The surface that the nanobody covers on its target, an HxlR family transcriptional regulator, centres on the start of a helix and the adjoining loop and strands.

Target sequence: MYERKIPLPVECGLHLTKEVLDGKWKATLLNVISVDIKRPSEIFRTLPGATKRVLNAQLRELENHGIITRKIYHQLPPKVEYSLTPLGASLMPIIDAMNHWGNTNREYLQKVIAPDGYKQGTPNGVLSNRRLNGRSNKL

Starting nanobody: EVQLVESGGGLVQPGGSLTLSCAASGFTVLSPHLAWYRQAPGKKRELVAYINEPSGTFYMKSVKGRFTISRDNAKNSVYLQMNSLRAEDTAVYYCAAYDLKSKELYWGQGTLVTVSS

The predicted pose of the binder on its target:
Amino acid sequence: MYERKIPLPVECGLHLTKEVLDGKWKATLLNVISVDIKRPSEIFRTLPGATKRVLNAQLRELENHGIITRKIYHQLPPKVEYSLTPLGASLMPIIDAMNHWGNTNREYLQKVIAPDGYKQGTPNGVLSNRRLNGRSNKL
Amino acid sequence: EVQLVESGGGLVQPGGSLTLSCAASGFTVLSPHLAWYRQAPGKKRELVAYINEPSGTFYMKSVKGRFTISRDNAKNSVYLQMNSLRAEDTAVYYCAAYDLKSKELYWGQGTLVTVSS
């Protein structure tokens, strides 16, 4: 399988863009890489709510779509860095607009997405958003 | 080995024009994404424009309508026509190529553009 089959209506530009950004952390990962946080360990420290396995999977998807590239430097110890491709850099105005809209509407959005707010002292120290699936009856 | 060599930089007055050229060699790609970036002193390198096919172009907001990227596949070259230049366009301009097959991003050594009265 050298090319993924694209179902209708992927000819719509919005759907194509959504497919590229499909993943909980992809927009945030792009934002982080765009400000020169490039090494995997540094990237992971910026996203404490995500496992390394999930972040690596989403980085791989971004790489496979040609949005980011990974470079291995031949030194001791070996250094690995991610950077934006030209296509990835051209997506950043969209990412910036998303970030701006979210920040402008932060207070309202926090209330509607997490009406109970972020809980201090969650038992495992992780945001517990799994109950959103149990509440998805409100569509 | 892949090489990108920029040329065409120089000193120009505000409102003036320059054409940057980038000659590429050593590519084995079917459809490389070709781009121009720039880096002003004390700032990070930023994408100015890219072209991945004759019709697939992008321009940063501040240069749209003033700059035109184009490519000549027979000569393995990419060009940046810069019109209505402003002081804030002063930077070192870099040619970049992303090879979709090898997944490698290549850079030229840069050419300086100075817009000054």
């Amino acid at each position: 399988m050298y090319e993924r089959k694209i179902p209708l209506p992927v000819e719509c530009g919005l759907h194509l863009t959504k497919e590229v950004l499909d993943g909980k952390w992809k927009a945030t990962l792009l934002n982080v890489i765009s400000v020169d946080i490039k090494r995997p360990s540094e990237i992971f420290r910026t996203l404490p709510g995500a496992t390394k396995r999930v972040l690596n999977a989403q980085l791989r998807e971004l790489e496979n779509h040609g949005i980011i590239t990974r470079k291995i430097y031949h030194q001791l110890p070996p250094k690995v860095e991610y950077s934006l491709t030209p296509l990835g850099a051209s997506l950043m105005p969209i990412i910036d607009a998303m970030n701006h809209w979210g920040n402008t509407n932060r207070e309202y959005l926090q209330k509607v997405i997490a009406p109970d707010g972020y809980k201090q002292g969650t038992p495992n120290g992780v945001l517990s958003n799994r109950r959103l699936n149990g509440r998805s009856n409100k569509l | 080995e892949v090489q990108l060599v920029e040329s065409g930089g120089g000193l120009v007055q505000p409102g003036g024009s320059l054409t940057l050229s980038c000659a590429a060699s050593g590519f084995t790609v079917l459809s490389p994404h070709l781009a121009w970036y720039r880096q002003a002193p004390g700032k990070k390198r930023e994408l100015v424009a890219y072209i991945n096919e004759p019709s697939g172009t992008f321009y940063m907001k501040s240069v749209k309508g003033r700059f035109t990227i184009s490519r000549d596949n027979a000569k393995n070259s990419v060009y940046l026509q810069m019109n209505s230049l402003r002081a804030e366009d002063t930077a070192v301009y870099y040619c970049a190529a992303y090879d979709l097959k090898s997944k490698e991003l290549y850079w030229g050594q840069g050419t300086l553009v100075t817009v000054s009265s």

Numbering is sequential along each chain rather than by an antibody scheme, and all substitutions are in the nanobody. Every structure and every gain, loss or neutral effect is computed, not measured.

Initially, target Pro86 is surrounded by nanobody Ala35, Tyr37, Leu47, Tyr50, Tyr98 and Leu105. Target Leu87, Ala89, Ser90 and Pro93 extend the patch along the helix, while target Thr69 and Thr85 lie against CDR3.

The substitution p.Phe58Ser, in CDR2, increases predicted affinity. Phenylalanine rests against target Ser90 and Pro93, whereas serine only grazes Ser90, and nanobody Leu47 also loses its contact with target Pro86. These losses do not explain the gain. The variant becomes the working design, the reference for comparison until another surpasses it.

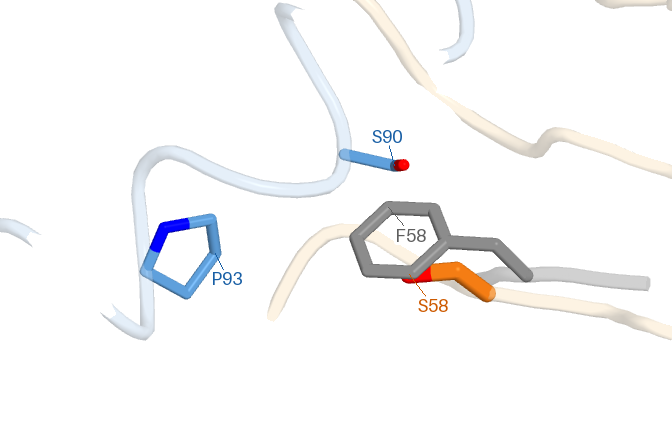
The p.Phe58Ser substitution beside target Ser90 and Pro93, with the old side chain gray, the new one orange and target residues blue. Throughout, dashed lines are the polar contacts of just the one model drawn; some don't hold up in repeat predictions, and the text doesn't count them.

Combining p.Tyr98Ser and p.Lys103Leu in CDR3 is strongly disfavored by the calculation. Tyr98 packs against target Thr69, Thr85 and Pro86, while Lys103 hydrogen-bonds to target Asn64 and, through its backbone, to Thr69. The variant cannot be placed reliably on the target, and either the lost ring or the lost polar side chain could be responsible.

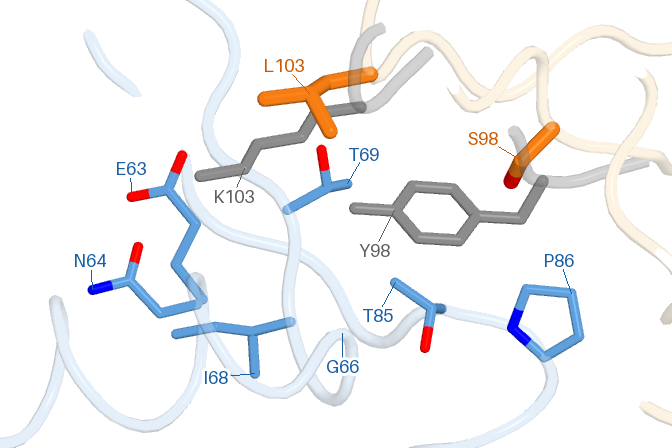
The p.Tyr98Ser and p.Lys103Leu substitutions on the earlier pose, near target Asn64, Thr69, Thr85 and Pro86.

With p.Ser58Ile in CDR2 and p.Leu105Gln in CDR3, predicted affinity decreases sharply. In the working design, Ser58 brushes target Ser90 and Leu105 lies against target Pro86. No dependable binding mode emerges, and this pair alone cannot show which substitution is costly.

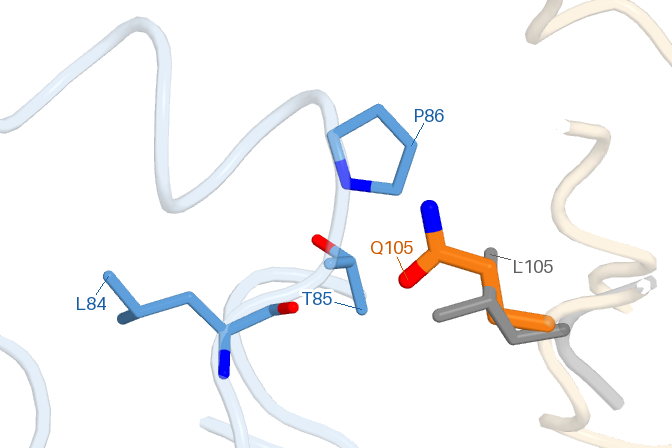
The p.Leu105Gln substitution on the earlier pose, with target Leu84, Thr85 and Pro86.

The variant carrying p.Ser58Glu and p.Leu105Arg is a much poorer predicted binder. It introduces charges at positions facing target Ser90 and Pro86, neither of which offers a countercharge. The cost of stripping water from these groups is a plausible cause, although the modelled complex is too uncertain to confirm it.

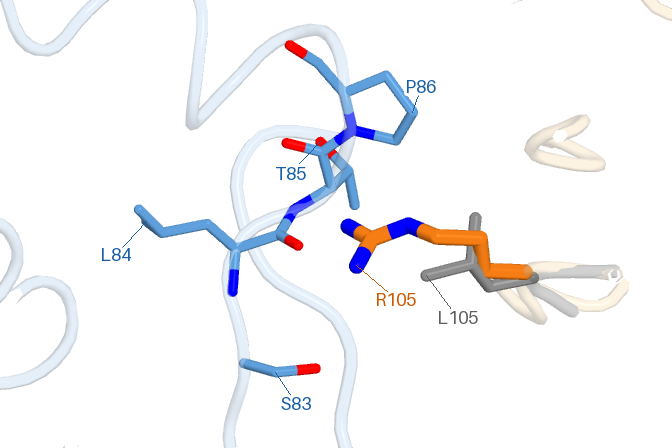
The p.Leu105Arg substitution on the earlier pose, with target Ser83 to Pro86.

On its own, p.Ser58Ile is predicted to be highly deleterious. Serine's light contact with target Ser90 gives way to a complex with no well-defined geometry. A branched side chain may be hard to accommodate in this version of the nanobody, and it could account for the earlier loss alongside Gln105.

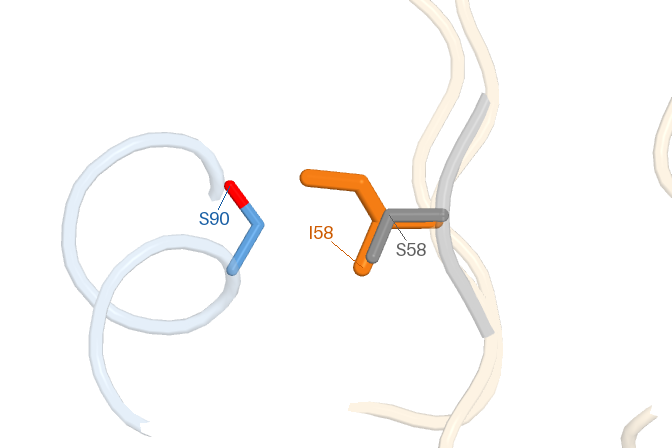
The p.Ser58Ile substitution on the earlier pose, with target Ser90.

Predicted affinity after p.Leu105Lys decreases steeply. Leucine offers a nonpolar surface to the ring of target Pro86, and lysine presumably brings a poorly compensated charge to that spot, though its contacts cannot be assigned. The working design keeps Leu105.

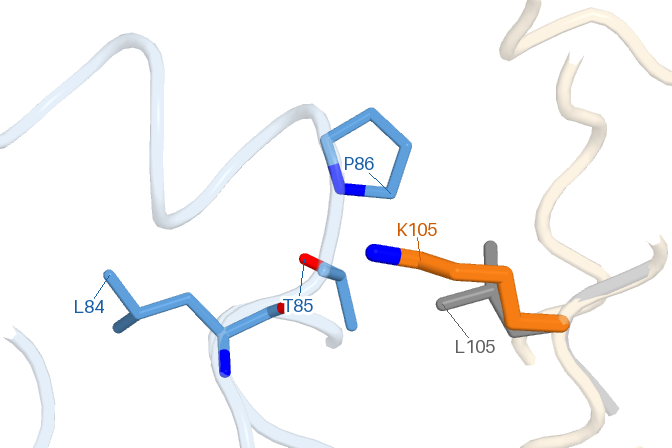
The p.Leu105Lys substitution on the earlier pose, with target Leu84, Thr85 and Pro86.

In CDR2, p.Pro54Gly is favored by the calculation. Neither residue makes a persistent contact with the target. Elsewhere, Tyr98 loses its packing against target Thr69, and Lys103 its hydrogen bond to target Asn64. The benefit is therefore probably indirect, perhaps because glycine permits loop conformations that proline forbids. Gly54 joins Ser58 in the working design.

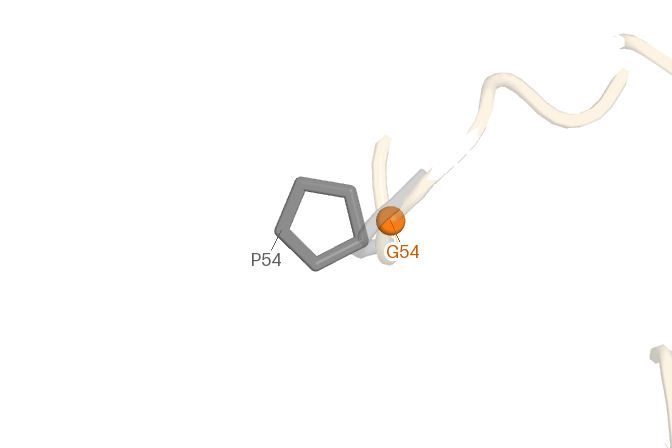
The p.Pro54Gly substitution, with the old nanobody laid onto the new pose and no target residue close enough to draw.

Also in CDR2, p.Tyr50Arg greatly decreases predicted affinity. The tyrosine spans target Pro86, Leu87 and Ser90, and with arginine the nanobody finds no convincing position. A flexible, charged side chain seems a poor replacement for a broad ring on this largely nonpolar surface.

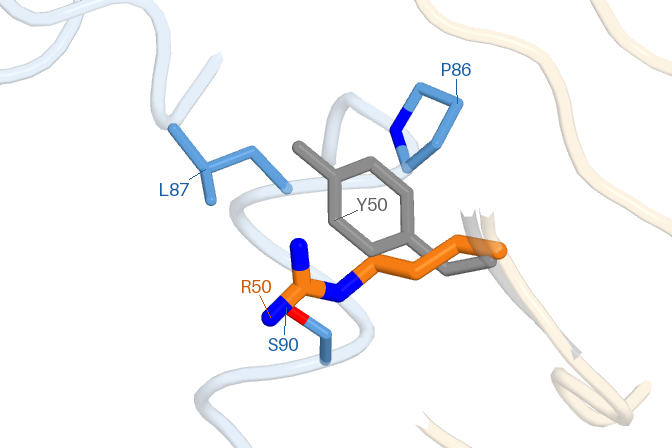
The p.Tyr50Arg substitution on the earlier pose, with target Pro86, Leu87 and Ser90.

Pairing p.Ala35Val in CDR1 with p.Tyr50Asn gives a far poorer predicted binder. Both original residues touch target Pro86, and the variant's interface is unresolved. Valine may crowd the proline, or asparagine may leave it uncovered, but the effects cannot be separated.

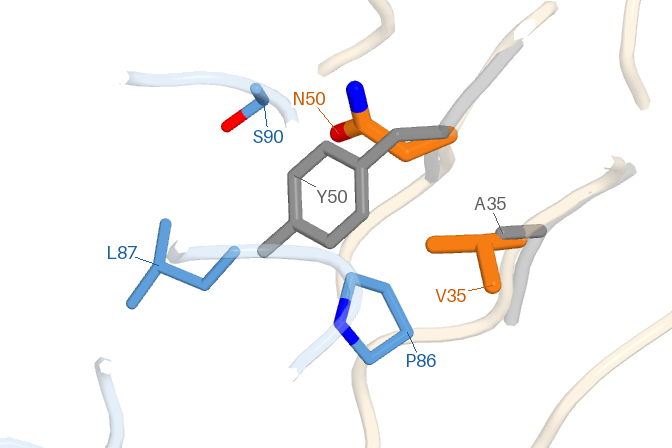
The p.Ala35Val and p.Tyr50Asn substitutions on the earlier pose, with target Pro86, Leu87 and Ser90.

The substitution p.Ser58Gly is heavily disfavored by the calculation. The marginal contact with target Ser90 disappears, and Tyr50 no longer rests on target Pro86. Glycine may loosen the backbone near Tyr50, which would explain why removing so small a side chain matters. Ser58 is retained.

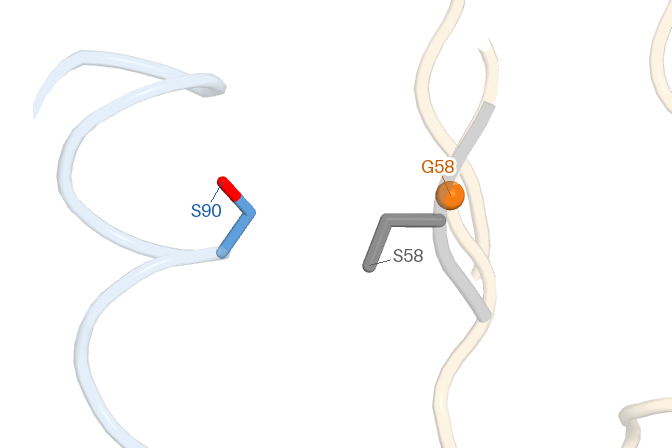
The p.Ser58Gly substitution beside target Ser90.

Together, p.Ala35Lys and p.Leu105Asp are predicted to be severely deleterious. Ala35 contacts target Pro86, and Leu105 at this stage contacts both Thr69 and Pro86 of the target. No trustworthy arrangement is obtained for the variant. Charge around the proline is a likely liability, but neither substitution can be singled out.

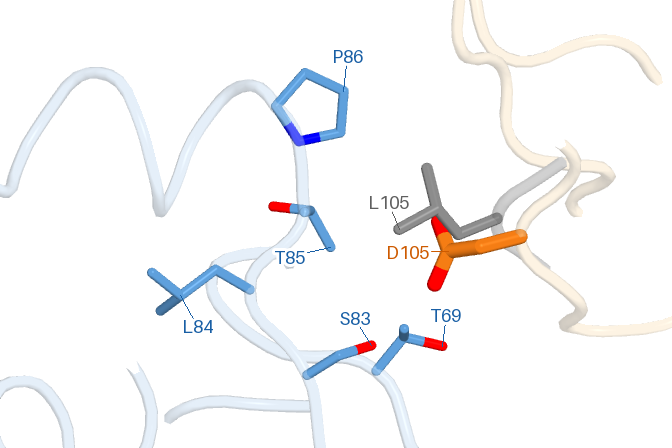
The p.Leu105Asp substitution on the earlier pose, with target Thr69 and Ser83 to Pro86.

When p.Pro32Ala in CDR1 accompanies p.Ser58Ile, predicted affinity increases. Ile58 packs against target Ser90, which serine only skims, while position 32 has no lasting target contact before or after. Lys103 loses its backbone hydrogen bond to target Thr69. Since Ile58 is strongly disfavored with Pro32 and Pro54 present, its effect evidently depends on context: replacing one or both prolines may let it settle against the helix. Both substitutions enter the working design.

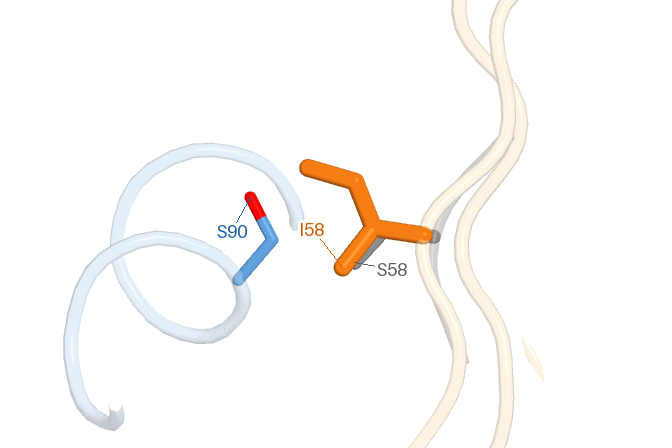
The p.Ser58Ile substitution beside target Ser90.

In CDR3, p.Tyr98Leu yields a poorer predicted binder. Leucine still reaches target Thr85 and Pro86, as tyrosine does, so the contacts alone do not explain the decrease. The flat ring may simply cover them better, and Tyr98 stays.

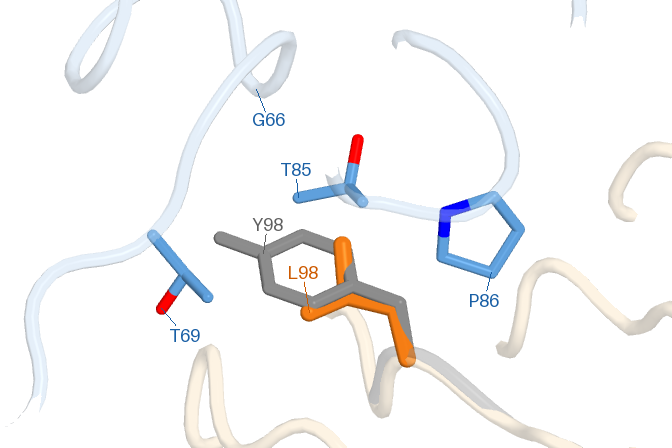
The p.Tyr98Leu substitution with target Gly66, Thr69, Thr85 and Pro86.

Introduced alone, p.Leu105Gln is predicted to be about neutral. Packing against target Thr69 and Pro86 is exchanged for a hydrogen bond to the backbone of target Leu84. The uncharged amide appears to recover roughly what the leucine provides, and the working design is unchanged.

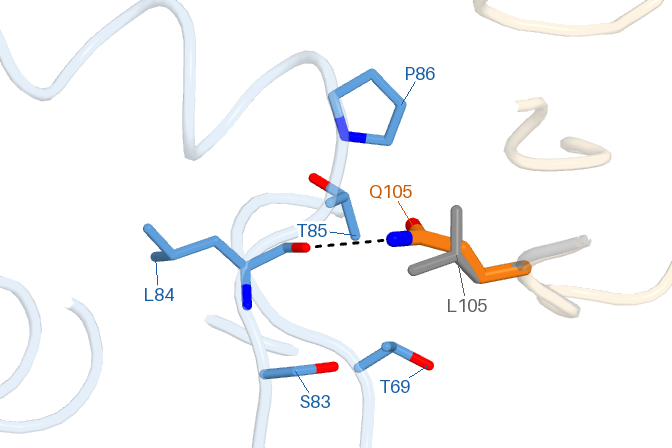
The p.Leu105Gln substitution with target Thr69 and Ser83 to Pro86.

With p.His33Phe in CDR1, predicted affinity decreases. Phenylalanine keeps histidine's contact with target Leu87 and adds Pro86, and Lys103 regains its backbone hydrogen bond to target Thr69. The added contacts leave the loss unexplained, although histidine's smaller, more polar ring may suit the site better. His33 is kept.

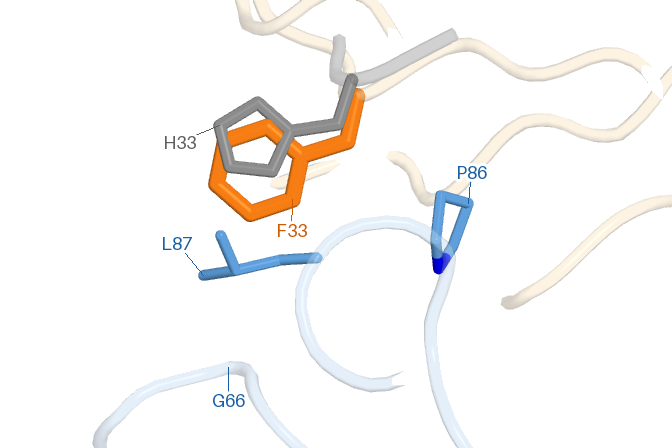
The p.His33Phe substitution with target Gly66, Pro86 and Leu87.

The best design overall carries p.Pro32Ala, p.Pro54Gly and p.Phe58Ile relative to the start. It is a far better predicted binder than the starting nanobody, and its interface is modelled with confidence.

Final sequence: EVQLVESGGGLVQPGGSLTLSCAASGFTVLSAHLAWYRQAPGKKRELVAYINEGSGTIYMKSVKGRFTISRDNAKNSVYLQMNSLRAEDTAVYYCAAYDLKSKELYWGQGTLVTVSS

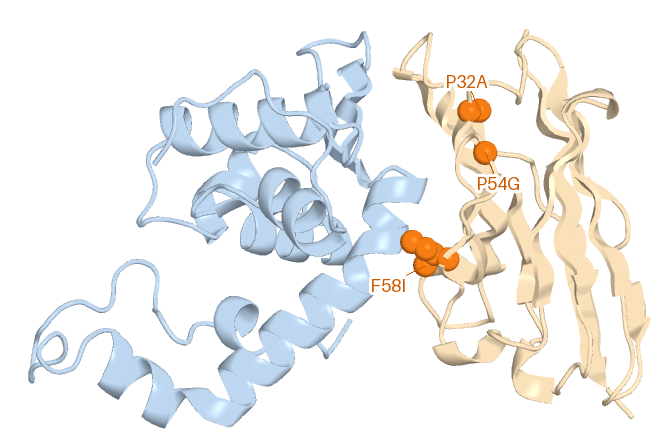
The whole final complex, with the target pale blue, the nanobody pale orange and side chains that differ from the start as orange spheres.

For this target, the predictions favor a close, uncharged enclosure of Pro86 and its helix. Nanobody Tyr50 covers target Pro86, Leu87 and Ser90, Tyr98 covers target Thr85 and Pro86, and the small Ala35 sits against the proline. Both tyrosines are preferred to the nonaromatic replacements tried. Position 105 accepts either leucine for packing or, in the final background, glutamine for a hydrogen bond. His33 is preferred to phenylalanine beside target Leu87, while framework Tyr37 and Leu47 meet target Ala89.

Beside target Ser90, the calculation favors Ile58 in the company of Ala32 and Gly54, although neither of those residues steadily touches the target. It argues against glycine at position 58, against isoleucine there while both prolines remain, and against charged side chains around target Pro86, most clearly at nanobody positions 50 and 105.